The target is XisI, a protein from Bacteroidota. Its site consists mostly of loop and helical residues, with a small contribution from strands, and presents aromatic, aliphatic and acidic side chains to an antibody Fv.

Target sequence: METVTEKTSRHQRIIVDYLKERSAIKHANLPDCENMLVADTENHHYQLLTTGWAPDRFIHSITFHLDIAPDGKIWIRANWTDTDIAQKLVERGVAKSDIVLGFYPDYMREESEYAVC

Starting Fv: VH: EVQLQQSGAELVRPGASVKLSCTTSGFGTLNLIIHWVKQRPEQGLEWIGRLPMLYIMIKYDPKFQGKATITVDTSSNTAYLHLSSLTSEDTAVYYCDGTDQNFTSSYWGPGTSVTVSS VL: DIVMTQSPSSLTVTTGEKVTMTCKSSQSLYDSKTGRNDLTWYQQKPGQSPKLLIYWASTRYSGVPDRFTGSGSGTDFTLSISGVQAEDLAVYYCQNIYSSINTFGAGTKLELK

This is the structural model for those sequences.
Amino acid sequence: METVTEKTSRHQRIIVDYLKERSAIKHANLPDCENMLVADTENHHYQLLTTGWAPDRFIHSITFHLDIAPDGKIWIRANWTDTDIAQKLVERGVAKSDIVLGFYPDYMREESEYAVC
Amino acid sequence: EVQLQQSGAELVRPGASVKLSCTTSGFGTLNLIIHWVKQRPEQGLEWIGRLPMLYIMIKYDPKFQGKATITVDTSSNTAYLHLSSLTSEDTAVYYCDGTDQNFTSSYWGPGTSVTVSS
Amino acid sequence: DIVMTQSPSSLTVTTGEKVTMTCKSSQSLYDSKTGRNDLTWYQQKPGQSPKLLIYWASTRYSGVPDRFTGSGSGTDFTLSISGVQAEDLAVYYCQNIYSSINTFGAGTKLELK
Repeated sequence: METVTEKTSRHQRIIVDYLKERSAIKHANLPDCENMLVADTENHHYQLLTTGWAPDRFIHSITFHLDIAPDGKIWIRANWTDTDIAQKLVERGVAKSDIVLGFYPDYMREESEYAVC
Repeated sequence: EVQLQQSGAELVRPGASVKLSCTTSGFGTLNLIIHWVKQRPEQGLEWIGRLPMLYIMIKYDPKFQGKATITVDTSSNTAYLHLSSLTSEDTAVYYCDGTDQNFTSSYWGPGTSVTVSS
Repeated sequence: DIVMTQSPSSLTVTTGEKVTMTCKSSQSLYDSKTGRNDLTWYQQKPGQSPKLLIYWASTRYSGVPDRFTGSGSGTDFTLSISGVQAEDLAVYYCQNIYSSINTFGAGTKLELK
């Protein structure tokens, strides 16, 4: 039986590994921008952000934001990409019952195959 | 700028099926929830159901269960409304409406006219 | 399902008058988790798609003139137009966004004399 501490450590490794892979993706049309993984491993806040100059404006935006709750579940707080990050987590071994689509209201989450809370 | 385009008018026979499309364009449109809304001639708006573009969280008004099927193809940024077993009661304009989860923004397509005639 | 009842079904007024229309829900749309009332108002001009007018019962959408005022809470909501203009000829709909089934009211048609 997996403890909450073991689950949290496993989920942290999965999130960090995935976000590192995503940060390595280069955008030819944004040569002066960087992708950064920002990880608070004590409080379990994980972000991928893009920052730098586009041709006509300064960019500072969060592309992913994931939290690990005290019960070990992963809360998806933001996804500004065309990737279904919940499905990517499942492919990497996260149970669907441990994923919450956190930026939708709970009555919509009841309609998904993921956890409500 | 977010825009929704809808497929062209349909003239169909009773008992047939039709598949209507709603294509999103603009920044961040995969974060939209697509709602489908029916408006019969000279009548009000009826909410059919909705499905987010990126996540499978579908809901229908019970009166459209078995009549309507909502799907999404993320690779083409297109939502679909399939209507089956058409009758004269299905003659209407069908709108798609793209919203955020709080309805603080709302982007309506131009509507698709469906005429069911024998 | 939450039933949304709008009244009156139609109004005929003169340019410059104040109009008031109501929307009643069969149950409260107040969400205690957010402190908001989950009701939207839409405007549909003849031959056009609906447009968002008011969200959270009282917040005007971007670009909506301040002559449009949404108010009310719980089950009783009001849309008011101070100084009606010709361009305001439309049908106005309320919609519940509280439940998973987002029902509309039947609409209030605004006409000018």

All structures here are computer models, and binding effects are predicted by evaluating the modelled interfaces rather than measured. Numbering is sequential along each chain. Antibody residues are labelled VH or VL, and unlabelled residues belong to the target. Each variant is built on, and compared with, the baseline, the best design so far.

The first variant carries VH M57I, in CDR-H2, where the methionine lies against Leu101, Tyr104, Met108 and Ser112. Our model suggests that M57I enhances recognition of the target. Isoleucine gives up Leu101, keeps the others and reaches Glu111, which VH Lys59 releases. A branched, less flexible hydrophobic side chain may settle more readily on this surface. The variant becomes the baseline.

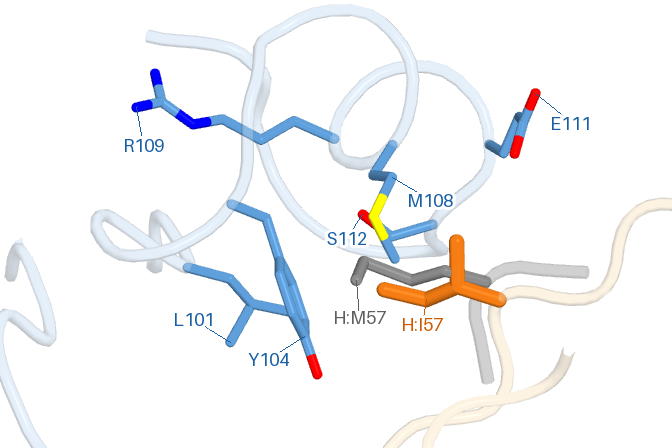
VH M57I near target Leu101, Tyr104, Met108, Glu111 and Ser112, with the old side chain gray, the new one orange and target residues blue. Each close-up shows one of several predicted models, with close polar atoms joined by dashes; a bond that most other predictions lack is treated as absent in the text.

VL S99T alters a CDR-L3 serine that only grazes Tyr107. The variant's predicted binding parallels the baseline. Threonine is just as peripheral, so its extra methyl group probably finds nothing to grip. The serine stays.

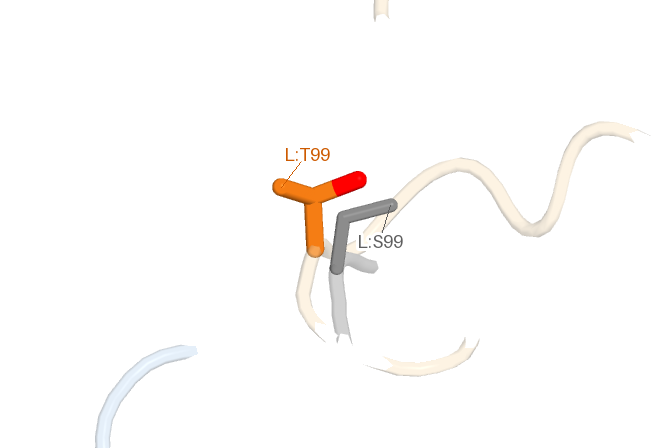
VL S99T, with no target residue close enough to draw.

Next door, VL Y98F removes the hydroxyl from a tyrosine that also skims Tyr107. On this prediction, Y98F would make binding no different. Phenylalanine remains at the margin, suggesting that the hydroxyl contributes little. The baseline stands.

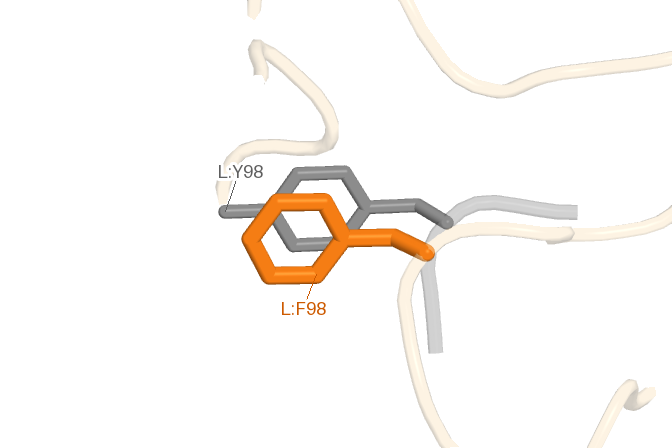
VL Y98F, with no target residue near enough to show.

VL Y98V replaces the same marginal ring with a small branched group. The computed consequence is preserved binding. Valine still only brushes Tyr107, while VH Phe27 picks up Trp80 elsewhere. The ring too seems dispensable, but the substitution offers no advantage and is not kept.

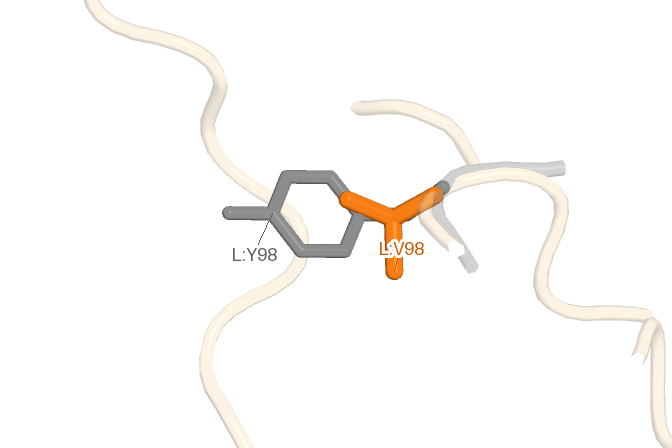
VL Y98V, with no target residue within drawing range.

VL S100V changes a CDR-L3 serine that rests against Tyr107. The substitution sharply reduces predicted affinity for the target. No reliable bound arrangement emerges, so contacts cannot explain the loss. Possibly a branched, nonpolar group crowds the loop or sits poorly near Glu111. Serine is retained.

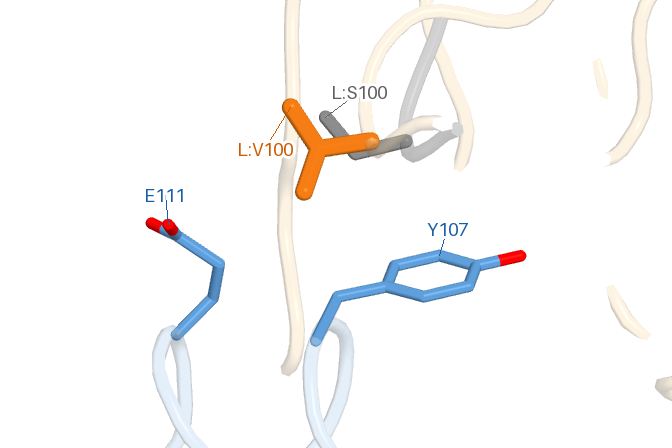
VL S100V beside target Tyr107 and Glu111.

VH I57H replaces the isoleucine lying against Tyr104, Met108, Glu111 and Ser112. Our model suggests that I57H severely hinders recognition of the target. Again, the complex cannot be modelled with confidence. Since methionine and isoleucine are both accommodated, this spot may favor an aliphatic chain over a polar ring. Isoleucine stays.

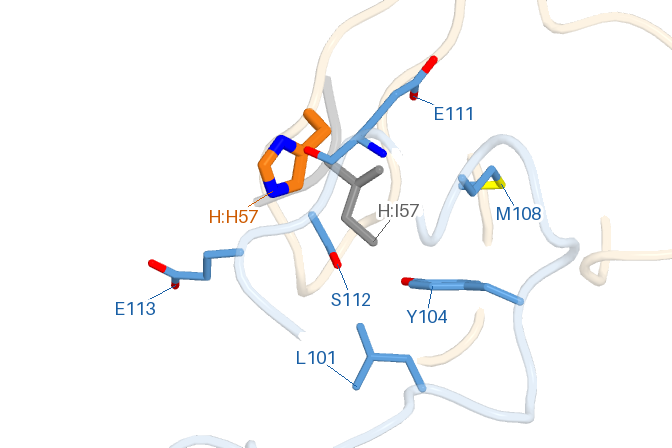
VH I57H among target Leu101, Tyr104, Met108, Glu111, Ser112 and Glu113.

VL N102H substitutes a CDR-L3 asparagine that scarcely reaches Tyr107. The variant's predicted binding outperforms the baseline. Histidine both presses against Tyr107 and hydrogen bonds to it. An imidazole offers a flat face as well as polar nitrogens, which plausibly suits a tyrosine partner. The substitution is carried forward.

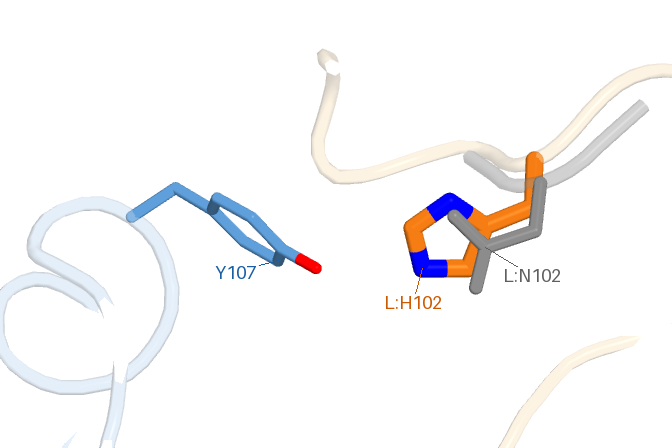
VL N102H beside target Tyr107.

VH P52A replaces a CDR-H2 proline in contact with Tyr104 and Met108. On this prediction, P52A would make binding stronger. Alanine keeps only Tyr104, and the surroundings shift: VH Arg50 gains Tyr107 and VH Leu54 engages Thr83 and Asp84, while VH Ile57 leaves Met108 and VL Ser100 loses a hydrogen bond to Glu111. Removing the proline ring may let the loop seat more comfortably. This variant is the new baseline.

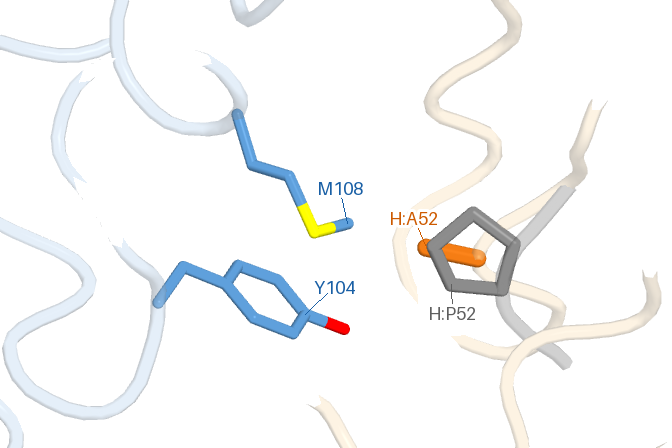
VH P52A near target Tyr104 and Met108.

VL S99R puts a long, positively charged side chain in place of the serine at the edge of Tyr107. The computed consequence is weakened binding. Arginine forms a salt bridge with Asp106 and lies against Tyr107, and VL Ser100 regains its bond to Glu111. However, VH Arg50 loses Tyr107, VH Ala52 loses Tyr104, and VH Gln101 no longer packs against Phe103. Unlike threonine, arginine may be large enough to disturb the central fit. It is discarded.

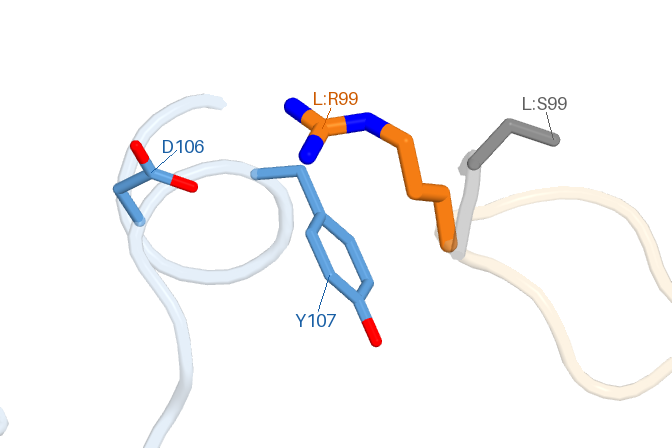
VL S99R near target Asp106 and Tyr107.

VH R50Q neutralizes a CDR-H2 arginine that lies across Tyr107 and Met108 and forms a salt bridge with Glu111. The substitution greatly reduces predicted affinity for the target. Glutamine hardly reaches Tyr107 or Met108, and the bridge is gone. VL Ile97 also loses its backbone hydrogen bond to Tyr107, and VH Gln101 leaves Pro105. VH Lys59 now pairs with Glu111 and VL His102 recovers a hydrogen bond to Tyr107, but these do not compensate. Arginine's length and charge probably both matter, and it stays.

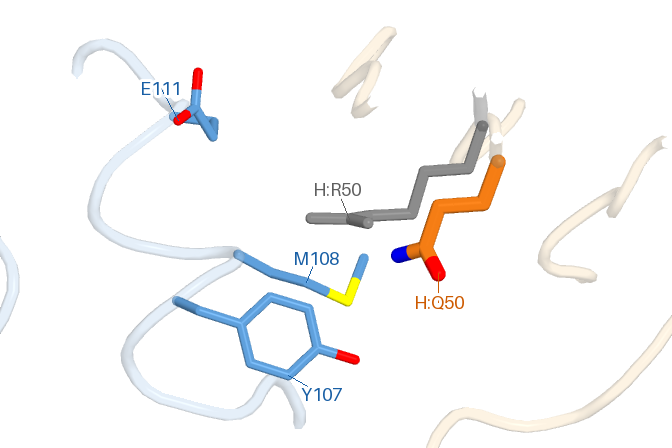
VH R50Q facing target Tyr107, Met108 and Glu111.

In CDR-H1, VH I33W enlarges an isoleucine that sits against Tyr104 and Met108. Our model suggests that I33W hinders recognition of the target. Tryptophan keeps both, adds Pro105 and hydrogen bonds to Tyr104, and VH Ile57 regains Met108. Yet VH Arg50, VH Ala52 and VH Gln101 lose Tyr107, Tyr104 and Pro105, respectively. The bulky indole appears to gain its contacts at its neighbors' expense, and it is not adopted.

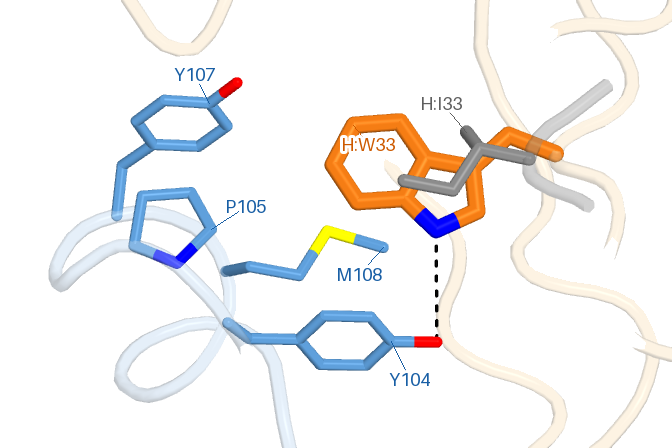
VH I33W against target Tyr104, Pro105, Tyr107 and Met108.

VH L30F changes a CDR-H1 leucine that touches Asp82. The variant's predicted binding is on a par with the baseline. Phenylalanine spreads over Trp80, Thr81 and Asp82, but VH Asn31 loses its hydrogen bond to the Thr81 backbone. Gain and loss may cancel, and leucine remains.

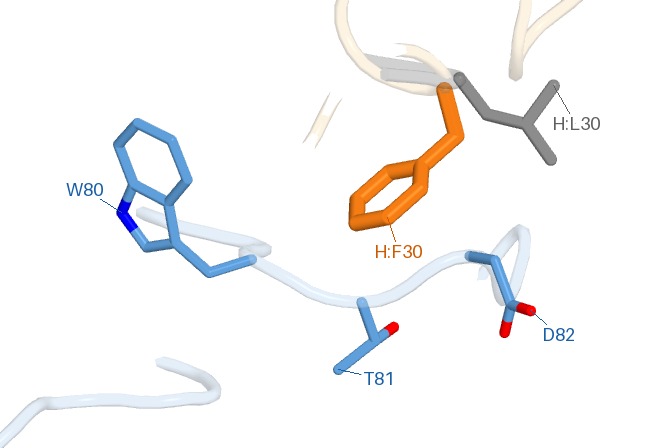
VH L30F along target Trp80, Thr81 and Asp82.

VL S99A removes the hydroxyl from the serine bordering Tyr107. On this prediction, S99A would leave binding essentially unchanged. Alanine makes little contact, like serine and threonine, so small residues seem interchangeable here. The baseline is kept.

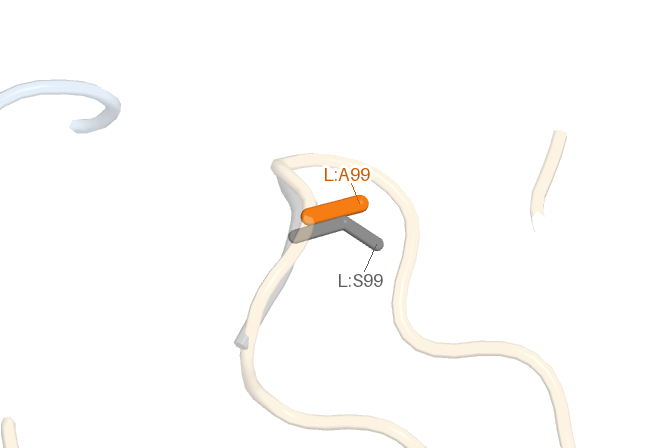
VL S99A, with no target residue close enough to appear.

VH K59R exchanges a CDR-H2 lysine that leans on Glu111 for another basic residue. The computed consequence is preserved binding. Arginine keeps that contact and adds a salt bridge with Glu111, perhaps of little value because VH Arg50 already pairs with this carboxylate. Lysine stays.

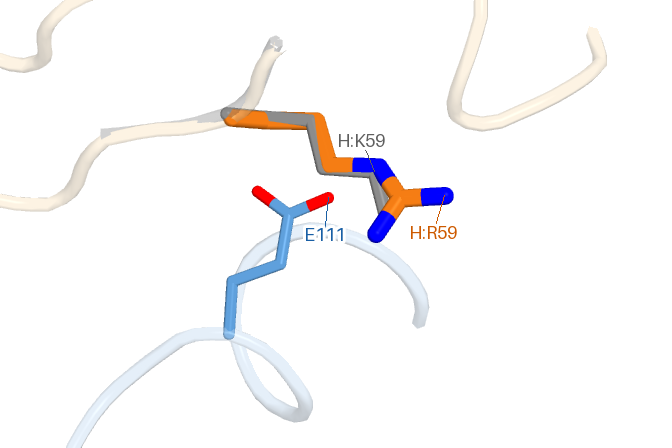
VH K59R beside target Glu111.

The best design overall combines VH M57I, VH P52A and VL N102H. It is predicted to bind far better than the starting Fv, with a confidently modelled interface. In this model VL His102 still rests on Tyr107, though without the hydrogen bond, and VL Lys33 forms a salt bridge with Asp106.

Final Fv: VH: EVQLQQSGAELVRPGASVKLSCTTSGFGTLNLIIHWVKQRPEQGLEWIGRLAMLYIIIKYDPKFQGKATITVDTSSNTAYLHLSSLTSEDTAVYYCDGTDQNFTSSYWGPGTSVTVSS VL: DIVMTQSPSSLTVTTGEKVTMTCKSSQSLYDSKTGRNDLTWYQQKPGQSPKLLIYWASTRYSGVPDRFTGSGSGTDFTLSISGVQAEDLAVYYCQNIYSSIHTFGAGTKLELK

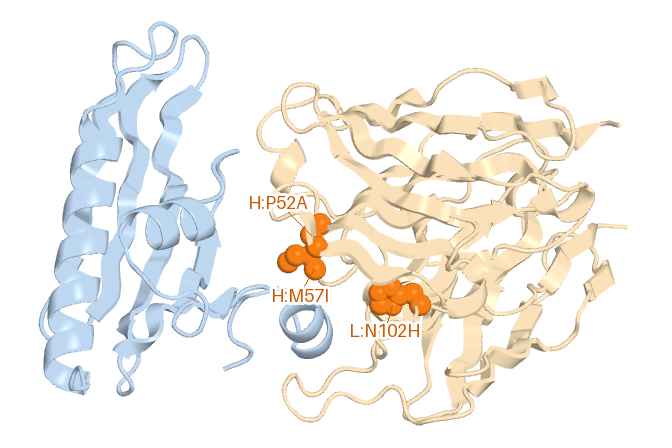
The whole final complex, with the target pale blue, the Fv pale orange and side chains that differ from the start as orange spheres.

The predictions favor a binder that fits closely around Tyr104, Tyr107 and Met108 while pairing with Glu111. That means a long, positive arginine at VH 50, moderately sized aliphatic residues at VH 33 and VH 57, alanine rather than proline at VH 52, a small serine at VL 100 and a polar ring at VL 102. VH Asn31, VH Leu54, VH Tyr55, VH Gln101 and VL Ile97 supply further packing or hydrogen bonds, although their importance is untested. VH 30, VH 59 and VL 98 tolerate the replacements tried, and VL 99 accepts small residues.

The models most strongly disfavor glutamine at VH 50, histidine at VH 57 and valine at VL 100. They also argue against bulk at VH 33 or VL 99, where a new hydrogen bond or salt bridge comes with the loss of established contacts nearby.